User: The target is mannose-6-phosphate isomerase type II C-terminal domain-containing protein.

Target sequence: MQNLNEEVIRPWGSYYNIQGDNNSGYKVKKLIISTGKRISLQSHKKRSEHWIIIKGTAKIRLGDDYHILNKNQSIYVPCGVLHRIENIGNENVEIIEVQVGSYLGEDDIERFHDDFDRT

Starting nanobody, numbered sequentially along its chain: QVQLVESGGGLVQAGGSLRLSCAASGSTFSIGTAGWYRQAPGKQREVVATSYSLGITDYADSVKGRFTISRDNDKNTVDLQMNNLKPEDTADYYCRAPFILGGNVLEPYWGQGTQVTVSS

Co-folded model of the target and the binder:
Amino acid sequence: MQNLNEEVIRPWGSYYNIQGDNNSGYKVKKLIISTGKRISLQSHKKRSEHWIIIKGTAKIRLGDDYHILNKNQSIYVPCGVLHRIENIGNENVEIIEVQVGSYLGEDDIERFHDDFDRT
Amino acid sequence: QVQLVESGGGLVQAGGSLRLSCAASGSTFSIGTAGWYRQAPGKQREVVATSYSLGITDYADSVKGRFTISRDNDKNTVDLQMNNLKPEDTADYYCRAPFILGGNVLEPYWGQGTQVTVSS
Repeated sequence: MQNLNEEVIRPWGSYYNIQGDNNSGYKVKKLIISTGKRISLQSHKKRSEHWIIIKGTAKIRLGDDYHILNKNQSIYVPCGVLHRIENIGNENVEIIEVQVGSYLGEDDIERFHDDFDRT
Repeated sequence: QVQLVESGGGLVQAGGSLRLSCAASGSTFSIGTAGWYRQAPGKQREVVATSYSLGITDYADSVKGRFTISRDNDKNTVDLQMNNLKPEDTADYYCRAPFILGGNVLEPYWGQGTQVTVSS
């Protein structure tokens, strides 16, 4: 069970679960990515994601395409598409992530490359 | 629908220069991360130069120092200045970029291409 508004620590930074649950059809998170860190290259089978950059400069991989986004920019991550966020700036990257899908559990993840050797 | 349209291709002698232009048709959208690609007969399409946001650019090793990618936000264009052209630069050249609407990065599109032929 995930507690809302409680910080979850990760090797790349942290996130908060703000609203929604695994079966509500949506979930809202805030991601905080430390300078020089990136999340794993990953995909999800049962959800899509919408990302809004609220702080910092992020290099985003989406499939085979790359984007550099900063505050007030947004991007859609389709279900099944490889994606990654990397903080290339000198301050934390903060992103509001809205997940939409039939199942939103943290176990719906396939990692293809992880700087921290997580499965 | 908004389209990317390339122009500026043609026949040029080795050592010469050409300027390719990639323009978005329509005025509502801006161009996001834009790349110039090329495909020579019988070869795979390869990236030549990329213009990211914030003035960040990247180039294939084969064109560094000879090609310059630039953008003009007022004209909504991304140009490729090609100097000191060589016969091996002969290819169809394509622009690829997503459009941006209100800060939202949309799906990328390919242009139709423009032919560059460099004679020796």

Model: The structures and binding effects discussed here are computed rather than measured, so they may be mistaken.

User: The first round is P98A, in the binder's CDR3, where Pro98 rests against the target's His67. Does it push the predicted affinity up or down?

Model: Up, by a large margin, so this becomes the running best. Ala98 only grazes His67, while the binder's Val105 now packs against that histidine. Removing the rigid proline ring probably gives the loop room to settle closer.

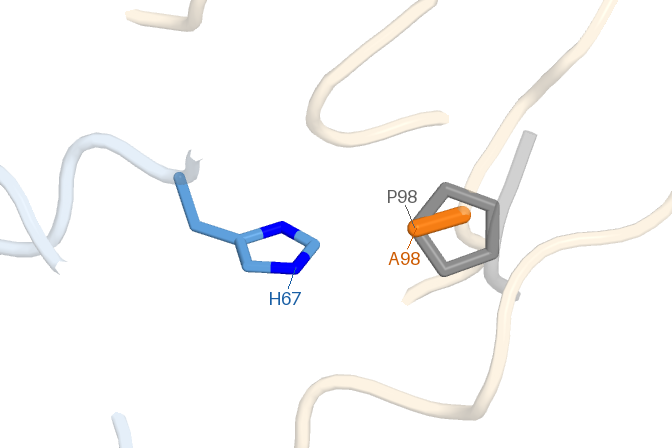
P98A beside the target's His67, with the old side chain in gray, the new one in orange and target residues in blue. The close-ups each come from a single predicted structure, whose polar contacts are dashed; the text counts only contacts that most of the models share.

User: The binder's Ser30, in CDR1, has no lasting contact with the target. Does S30R weaken or strengthen the modelled grip?

Model: Neither, it is essentially unchanged, and serine stays. Arg30 finds no steady partner either, so its length and charge appear to go unused.

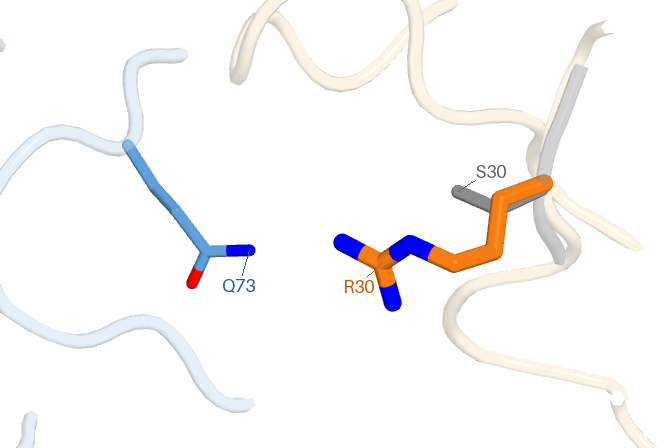
S30R shown with the target's Gln73.

User: Next is Y52F/A98M. The binder's Tyr52, in CDR2, lies against the target's Tyr66 and Ile68, and Ala98 skims His67. Would you keep this variant or drop it?

Model: Drop it; predicted binding suffers. Phe52 keeps the same partners and Met98 presses on the target's Asp65 and His67, but the binder's Val105 loses His67. Crowding by methionine is plausible, although this round cannot separate the two replacements.

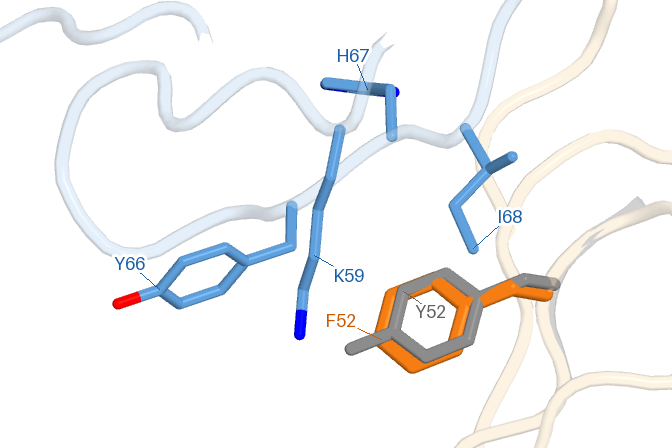
Y52F with the target's Lys59, Tyr66, His67 and Ile68.

User: Is the binder improved by A98E, which puts glutamate where alanine lightly touches the target's His67?

Model: It appears not; computed binding worsens sharply, and the model cannot place the binder reliably. A longer, negatively charged side chain may be hard to fit into a tight spot near the target's acidic Asp65.

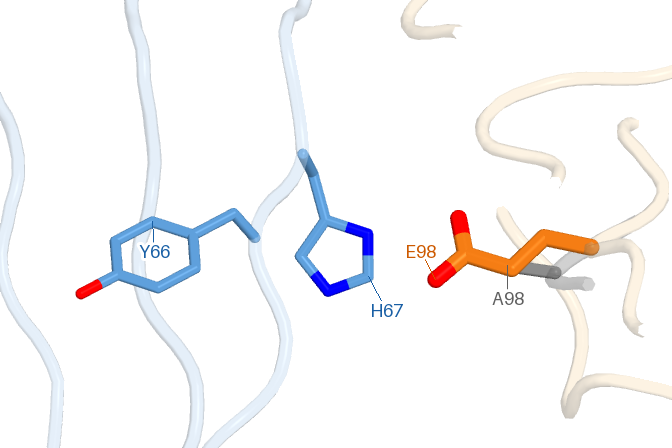
A98E next to the target's Tyr66 and His67.

User: In CDR3, the binder's Val105 packs against the target's His67, Leu69 and Ile75, and its backbone hydrogen bonds with that of Ser74. Which way does V105D move the predicted affinity?

Model: Far down, with no dependable binding arrangement. Aspartate would have to give up its surrounding water to sit against leucine and isoleucine, which offer its charge nothing in return. This patch probably needs a nonpolar partner.

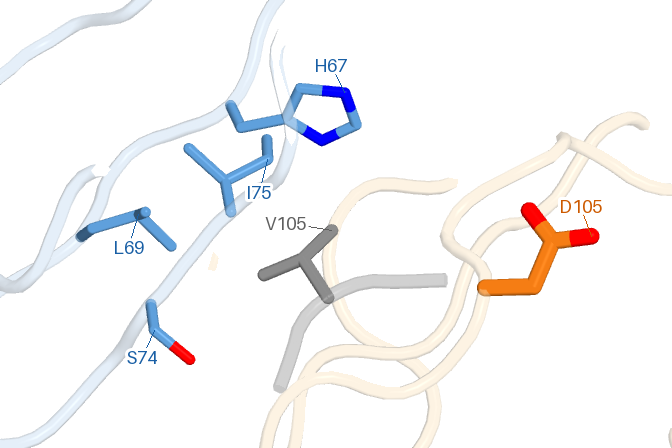
V105D laid onto the earlier design's pose, with the target's His67, Leu69, Ser74 and Ile75.

User: Its CDR3 neighbor Asn104 hydrogen bonds to the target's Ser74. Does N104E loosen or tighten the modelled grip?

Model: Neither, to any real extent, so the running best stands. Glu104 only brushes Ser74. Since the hydrogen bond disappears at no evident cost, it may contribute little alone.

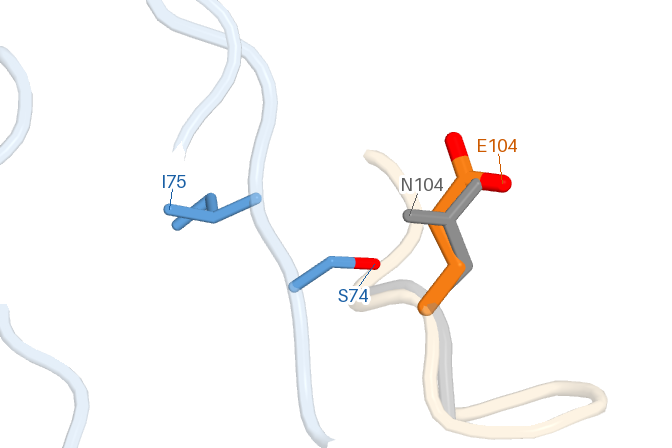
N104E with the target's Ser74 and Ile75.

User: The binder's Thr33, in CDR1, packs on the target's Tyr66 and hydrogen bonds to its backbone and to His67. Ser53, in CDR2, hydrogen bonds to the backbone of the target's Ile68. Would you keep or drop T33N/S53Y?

Model: Drop it; predicted binding suffers badly. Asn33 retains the hydrogen bonds but leans on His67 instead of Tyr66. Tyr53 gives up the Ile68 bond and lies against the target's Gln73, and the binder's Val105 loses His67. Larger side chains may hold the binder off the target's strand, though either replacement could be responsible.

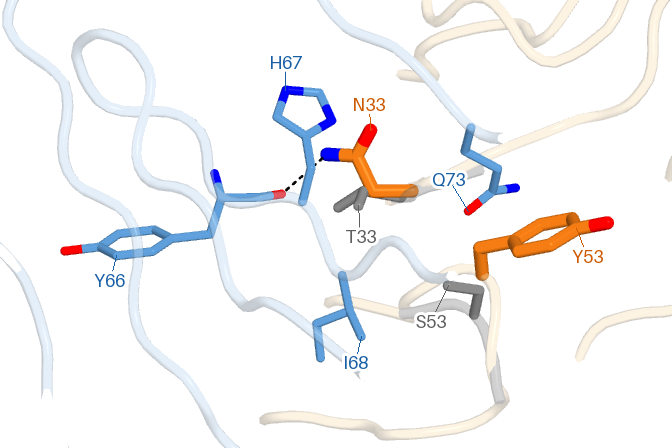
T33N/S53Y with the target's Tyr66, His67, Ile68 and Gln73.

User: The binder's Arg96, in CDR3, forms a salt bridge with the target's Asp65. Is R96V an improvement?

Model: It appears not; expected binding is much worse, and no trustworthy pose emerges. Valine has neither the reach nor the positive charge to pair with Asp65, which suggests that the salt bridge anchors the binder.

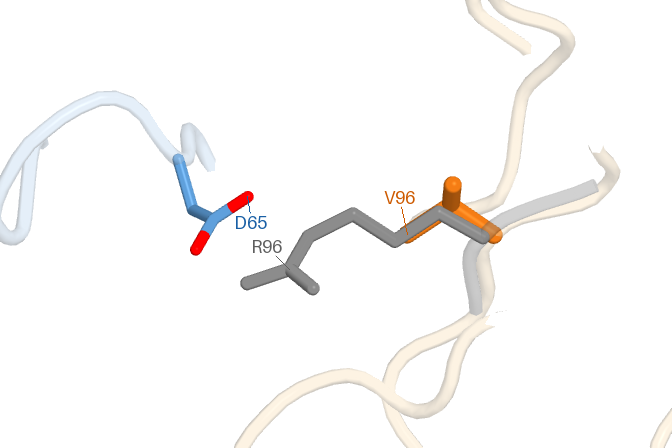
R96V superimposed on the earlier design's pose, with the target's Asp65.

User: The binder's Leu54, in CDR2, grazes the target's Thr57, Ile68 and Asn70, while Pro108, in CDR3, grazes Asp65 and His67. Does L54E/P108A raise or lower the predicted affinity?

Model: It lowers it, so neither is carried forward. Glu54 has no steady contact and Ala108 only skims Asp65, although the binder's Tyr52 gains packing on His67. The loss could reflect leucine's light nonpolar contact, proline's stiffening of the loop, or both.

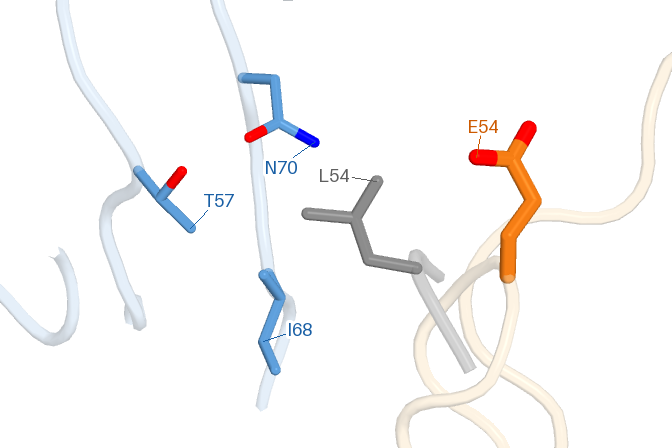
L54E near the target's Thr57, Ile68 and Asn70.

User: Does Y52D weaken or strengthen the modelled grip, replacing the binder's ring that rests on the target's Tyr66 and Ile68?

Model: It weakens it greatly, leaving the binder's placement uncertain. A short, charged aspartate cannot cover those aromatic and aliphatic side chains as a broad ring does, which is the likely cause.

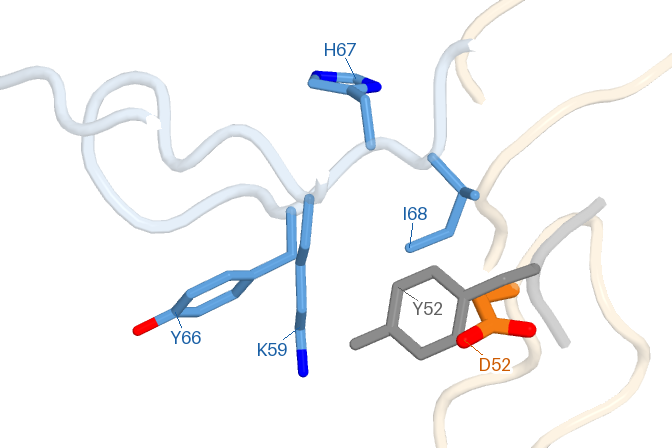
Y52D with the target's Lys59, Tyr66, His67 and Ile68.

User: Back at the binder's Ala98, just touching the target's His67, would you keep or drop A98Q?

Model: Drop it; computed binding falls steeply. Gln98 both hydrogen bonds to His67 and packs against it, yet the binder's Val105 loses that histidine, as in the methionine variant. Glutamine is uncharged, so size looks like a problem in itself. An added hydrogen bond need not repay the packing it displaces.

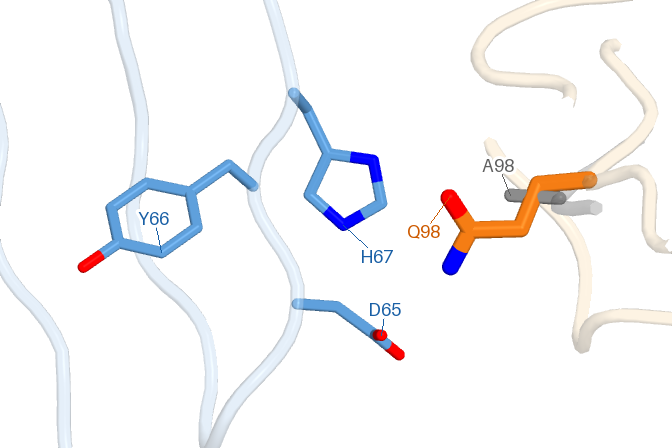
A98Q with the target's Asp65, Tyr66 and His67.

User: Is the binder improved by N104H, replacing the asparagine that hydrogen bonds to the target's Ser74?

Model: It appears so; predicted binding is stronger, and N104H joins P98A in the running best. His104 keeps the Ser74 bond and also packs against the target's Ile75. Its ring offers both polar atoms and a flat face, and the added packing probably supplies the gain.

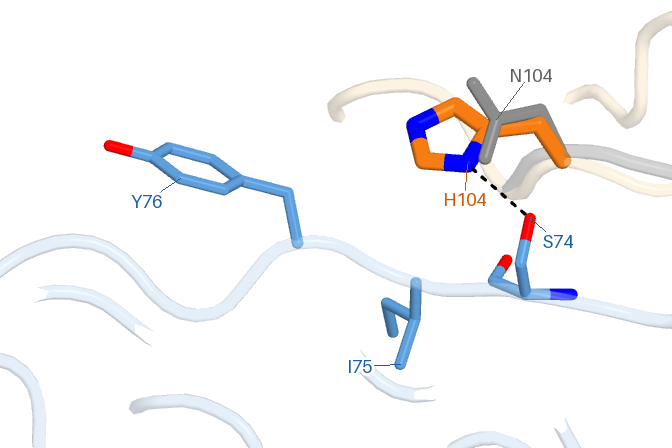
N104H with the target's Ser74, Ile75 and Tyr76.

User: S53K/H104P changes that histidine, with its Ser74 and Ile75 contacts, and the binder's serine that bonds to the target's Ile68 backbone. Does the predicted affinity go up or down?

Model: Down, a long way. Lys53 hydrogen bonds to the target's Gln73 instead of Ile68, and Pro104 is left with a faint touch on Ser74. Proline may also distort the stretch of CDR3 that pairs with the target's backbone. Both positions lose contacts, so neither can be singled out.

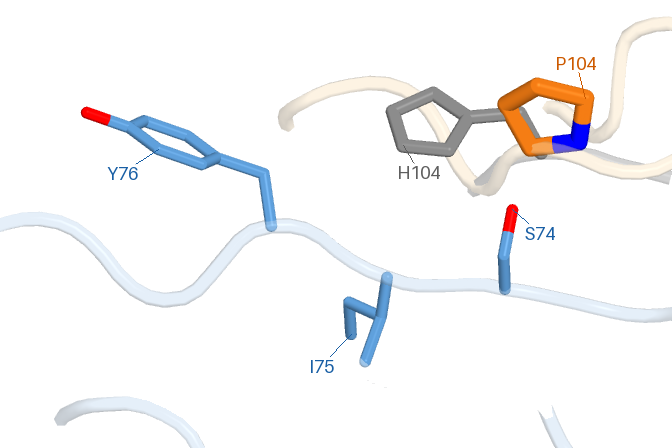
H104P with the target's Ser74, Ile75 and Tyr76.

User: In the running best, the binder's Thr33 hydrogen bonds to the backbone of the target's Tyr66. Does T33E strengthen or weaken the modelled grip?

Model: It weakens it markedly. Glu33 loses that bond, but packs on the target's His67 and hydrogen bonds to it and to the Ile68 backbone. These contacts alone don't explain the drop. Perhaps a long, charged side chain is costly to bury where a compact threonine fits.

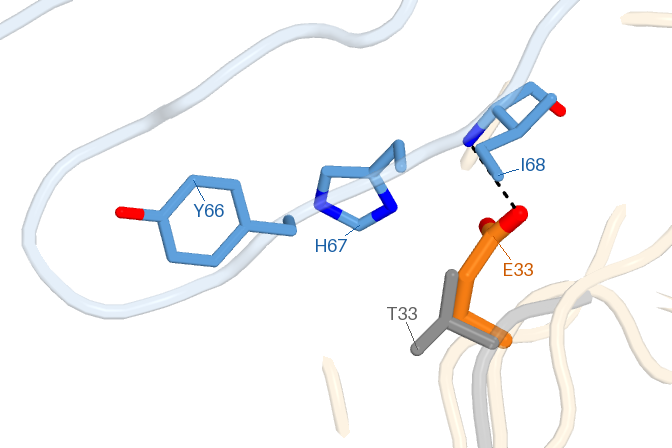
T33E with the target's Tyr66, His67 and Ile68.

User: The binder's Ile100, in CDR3, makes only glancing contact with the target's Gln73. Would you keep or drop I100Q?

Model: Either way; predicted binding doesn't shift appreciably, and the running best retains isoleucine. Gln100 hydrogen bonds to Gln73, and the binder's Tyr52 picks up His67. A bond at the rim may merely replace one with water.

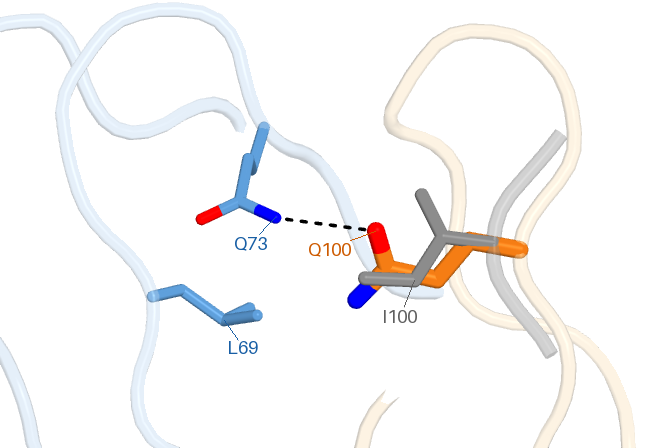
I100Q with the target's Leu69 and Gln73.

User: The binder's Asp58, in CDR2, has no steady partner, while Val105 sits against the target's His67, Leu69 and Ile75 and pairs with the Ser74 backbone. Does D58E/V105F improve the binder?

Model: It appears so; computed binding improves, and both replacements enter the running best. Glu58 forms a salt bridge with the target's Lys59. Phe105 keeps valine's contacts and adds the target's Gln73. The binder's Tyr52 also gains His67, while its Thr33 loses the Tyr66 backbone bond. Glutamate's longer reach and phenylalanine's broader nonpolar surface could each help, but their shares are unknown.

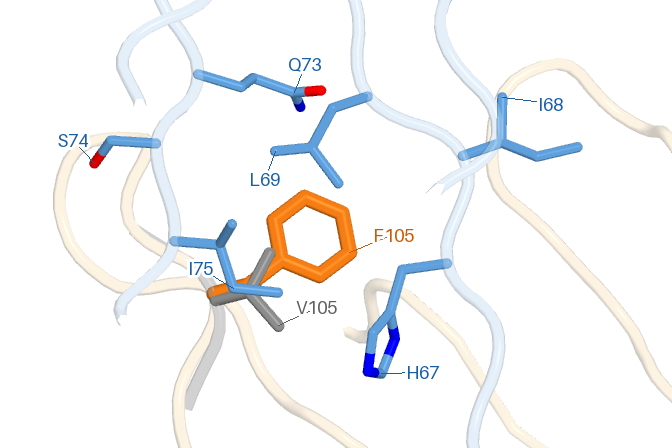
V105F with the target's His67, Ile68, Leu69, Gln73, Ser74 and Ile75.

User: The binder's Ala98 still only skims the target's His67. Does A98Y send the predicted affinity up or down?

Model: Down, so alanine stays. Tyr98 hydrogen bonds to the target's Asp65 and packs against both Asp65 and His67. Those contacts look favorable, but every residue tried here that is larger than alanine fares worse, which points to limited room.

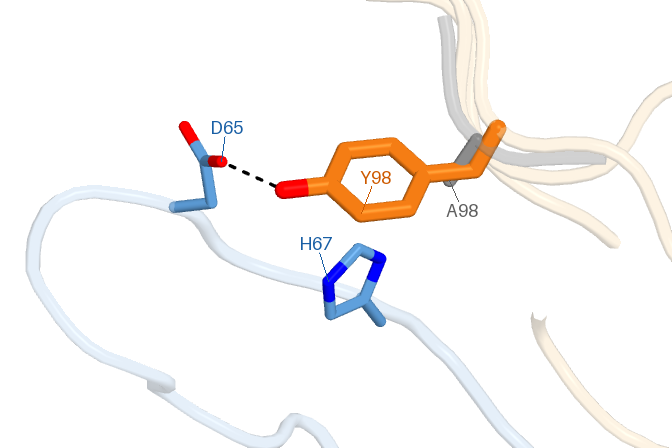
A98Y with the target's Asp65 and His67.

User: The binder's Tyr52 now lies against the target's Tyr66, His67 and Ile68. Does Y52F on its own weaken or strengthen the modelled grip?

Model: Neither, it is about the same, and tyrosine remains. Phe52 covers the same residues, so the ring seems to matter more than the hydroxyl. This also points to methionine as the trouble in Y52F/A98M, although the surrounding design has since changed.

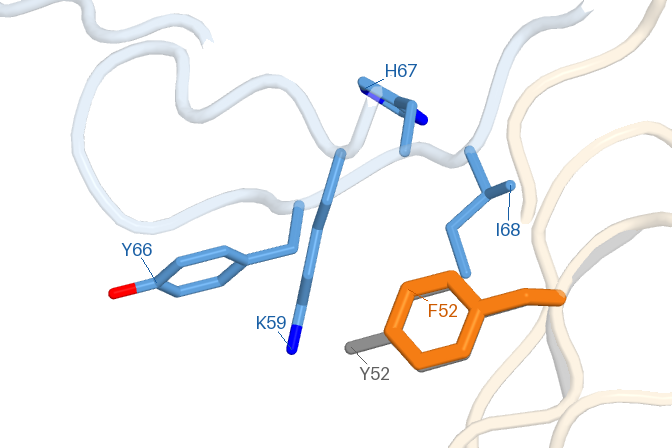
Y52F with the target's Lys59, Tyr66, His67 and Ile68.

User: The binder's Leu54 lightly touches the target's Thr57, Ile68 and Asn70. Would you keep or drop L54W?

Model: Drop it; expected binding suffers heavily, and the model settles on no convincing complex. Tryptophan may be too bulky here. Leucine's light contact evidently need not mean there is space to fill.

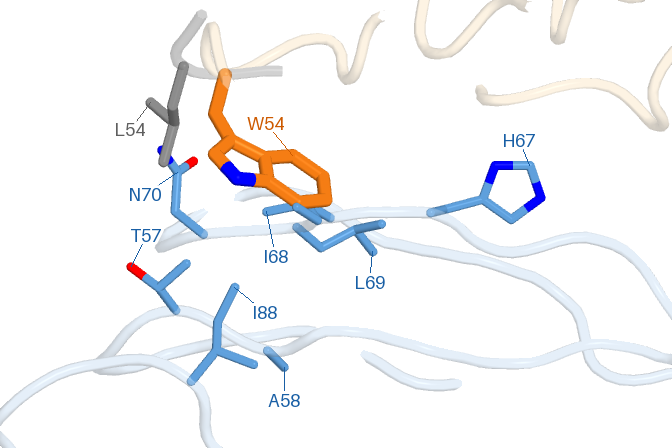
L54W laid onto the earlier design's pose, with the target's Thr57, Ala58, His67, Ile68, Leu69, Asn70 and Ile88.

User: Which design comes out best overall?

Model: The one carrying D58E/P98A/N104H/V105F. It is predicted to bind far better than the starting nanobody, with a confidently modelled interface.

Final sequence: QVQLVESGGGLVQAGGSLRLSCAASGSTFSIGTAGWYRQAPGKQREVVATSYSLGITEYADSVKGRFTISRDNDKNTVDLQMNNLKPEDTADYYCRAAFILGGHFLEPYWGQGTQVTVSS

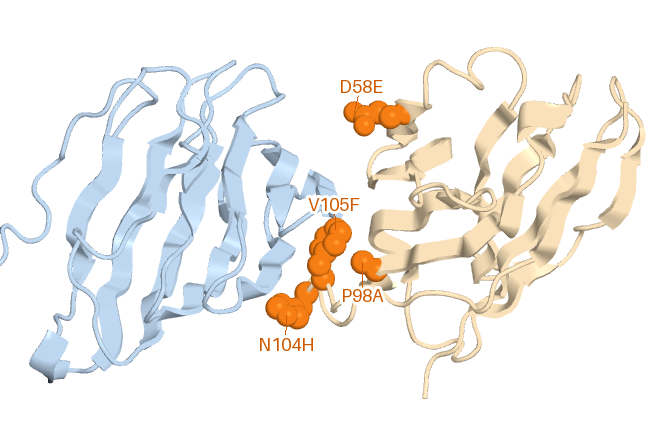
The whole final complex, with the target in pale blue, the binder in pale orange and the side chains that differ from the start as orange spheres.

User: What does this target want from a binder?

Model: The predictions favor close packing on the target's strands from Asp65 to Leu69 and from Gln73 to Ile75. In CDR3, the binder's Gly103 and Phe105 pair with the backbone of the target's Ser74. Position 105 suits a nonpolar side chain over the target's His67, Leu69 and Ile75, and histidine at 104 combines a hydrogen bond with packing. Arg96 is favored opposite the target's Asp65, and position 98 does best as a small alanine.

In CDR2, the predictions favor an aromatic ring at 52, either tyrosine or phenylalanine, over the target's Tyr66, His67 and Ile68, with the binder's Ile56 also resting on Ile68. Glu58 reaches the target's Lys59, though its benefit is seen only together with Phe105. Compact hydroxyl side chains look suitable at the binder's 33 and 53, bonding to the target's His67 and the Ile68 backbone respectively, although 53 is never changed alone.

They argue against acidic residues at the binder's 33, 52, 98 and 105, against bulk at 54 and 98, and against losing Arg96. The replacements tried at 30 and 100 make little predicted difference, and extra contacts are no guarantee of a gain where the fit is already tight.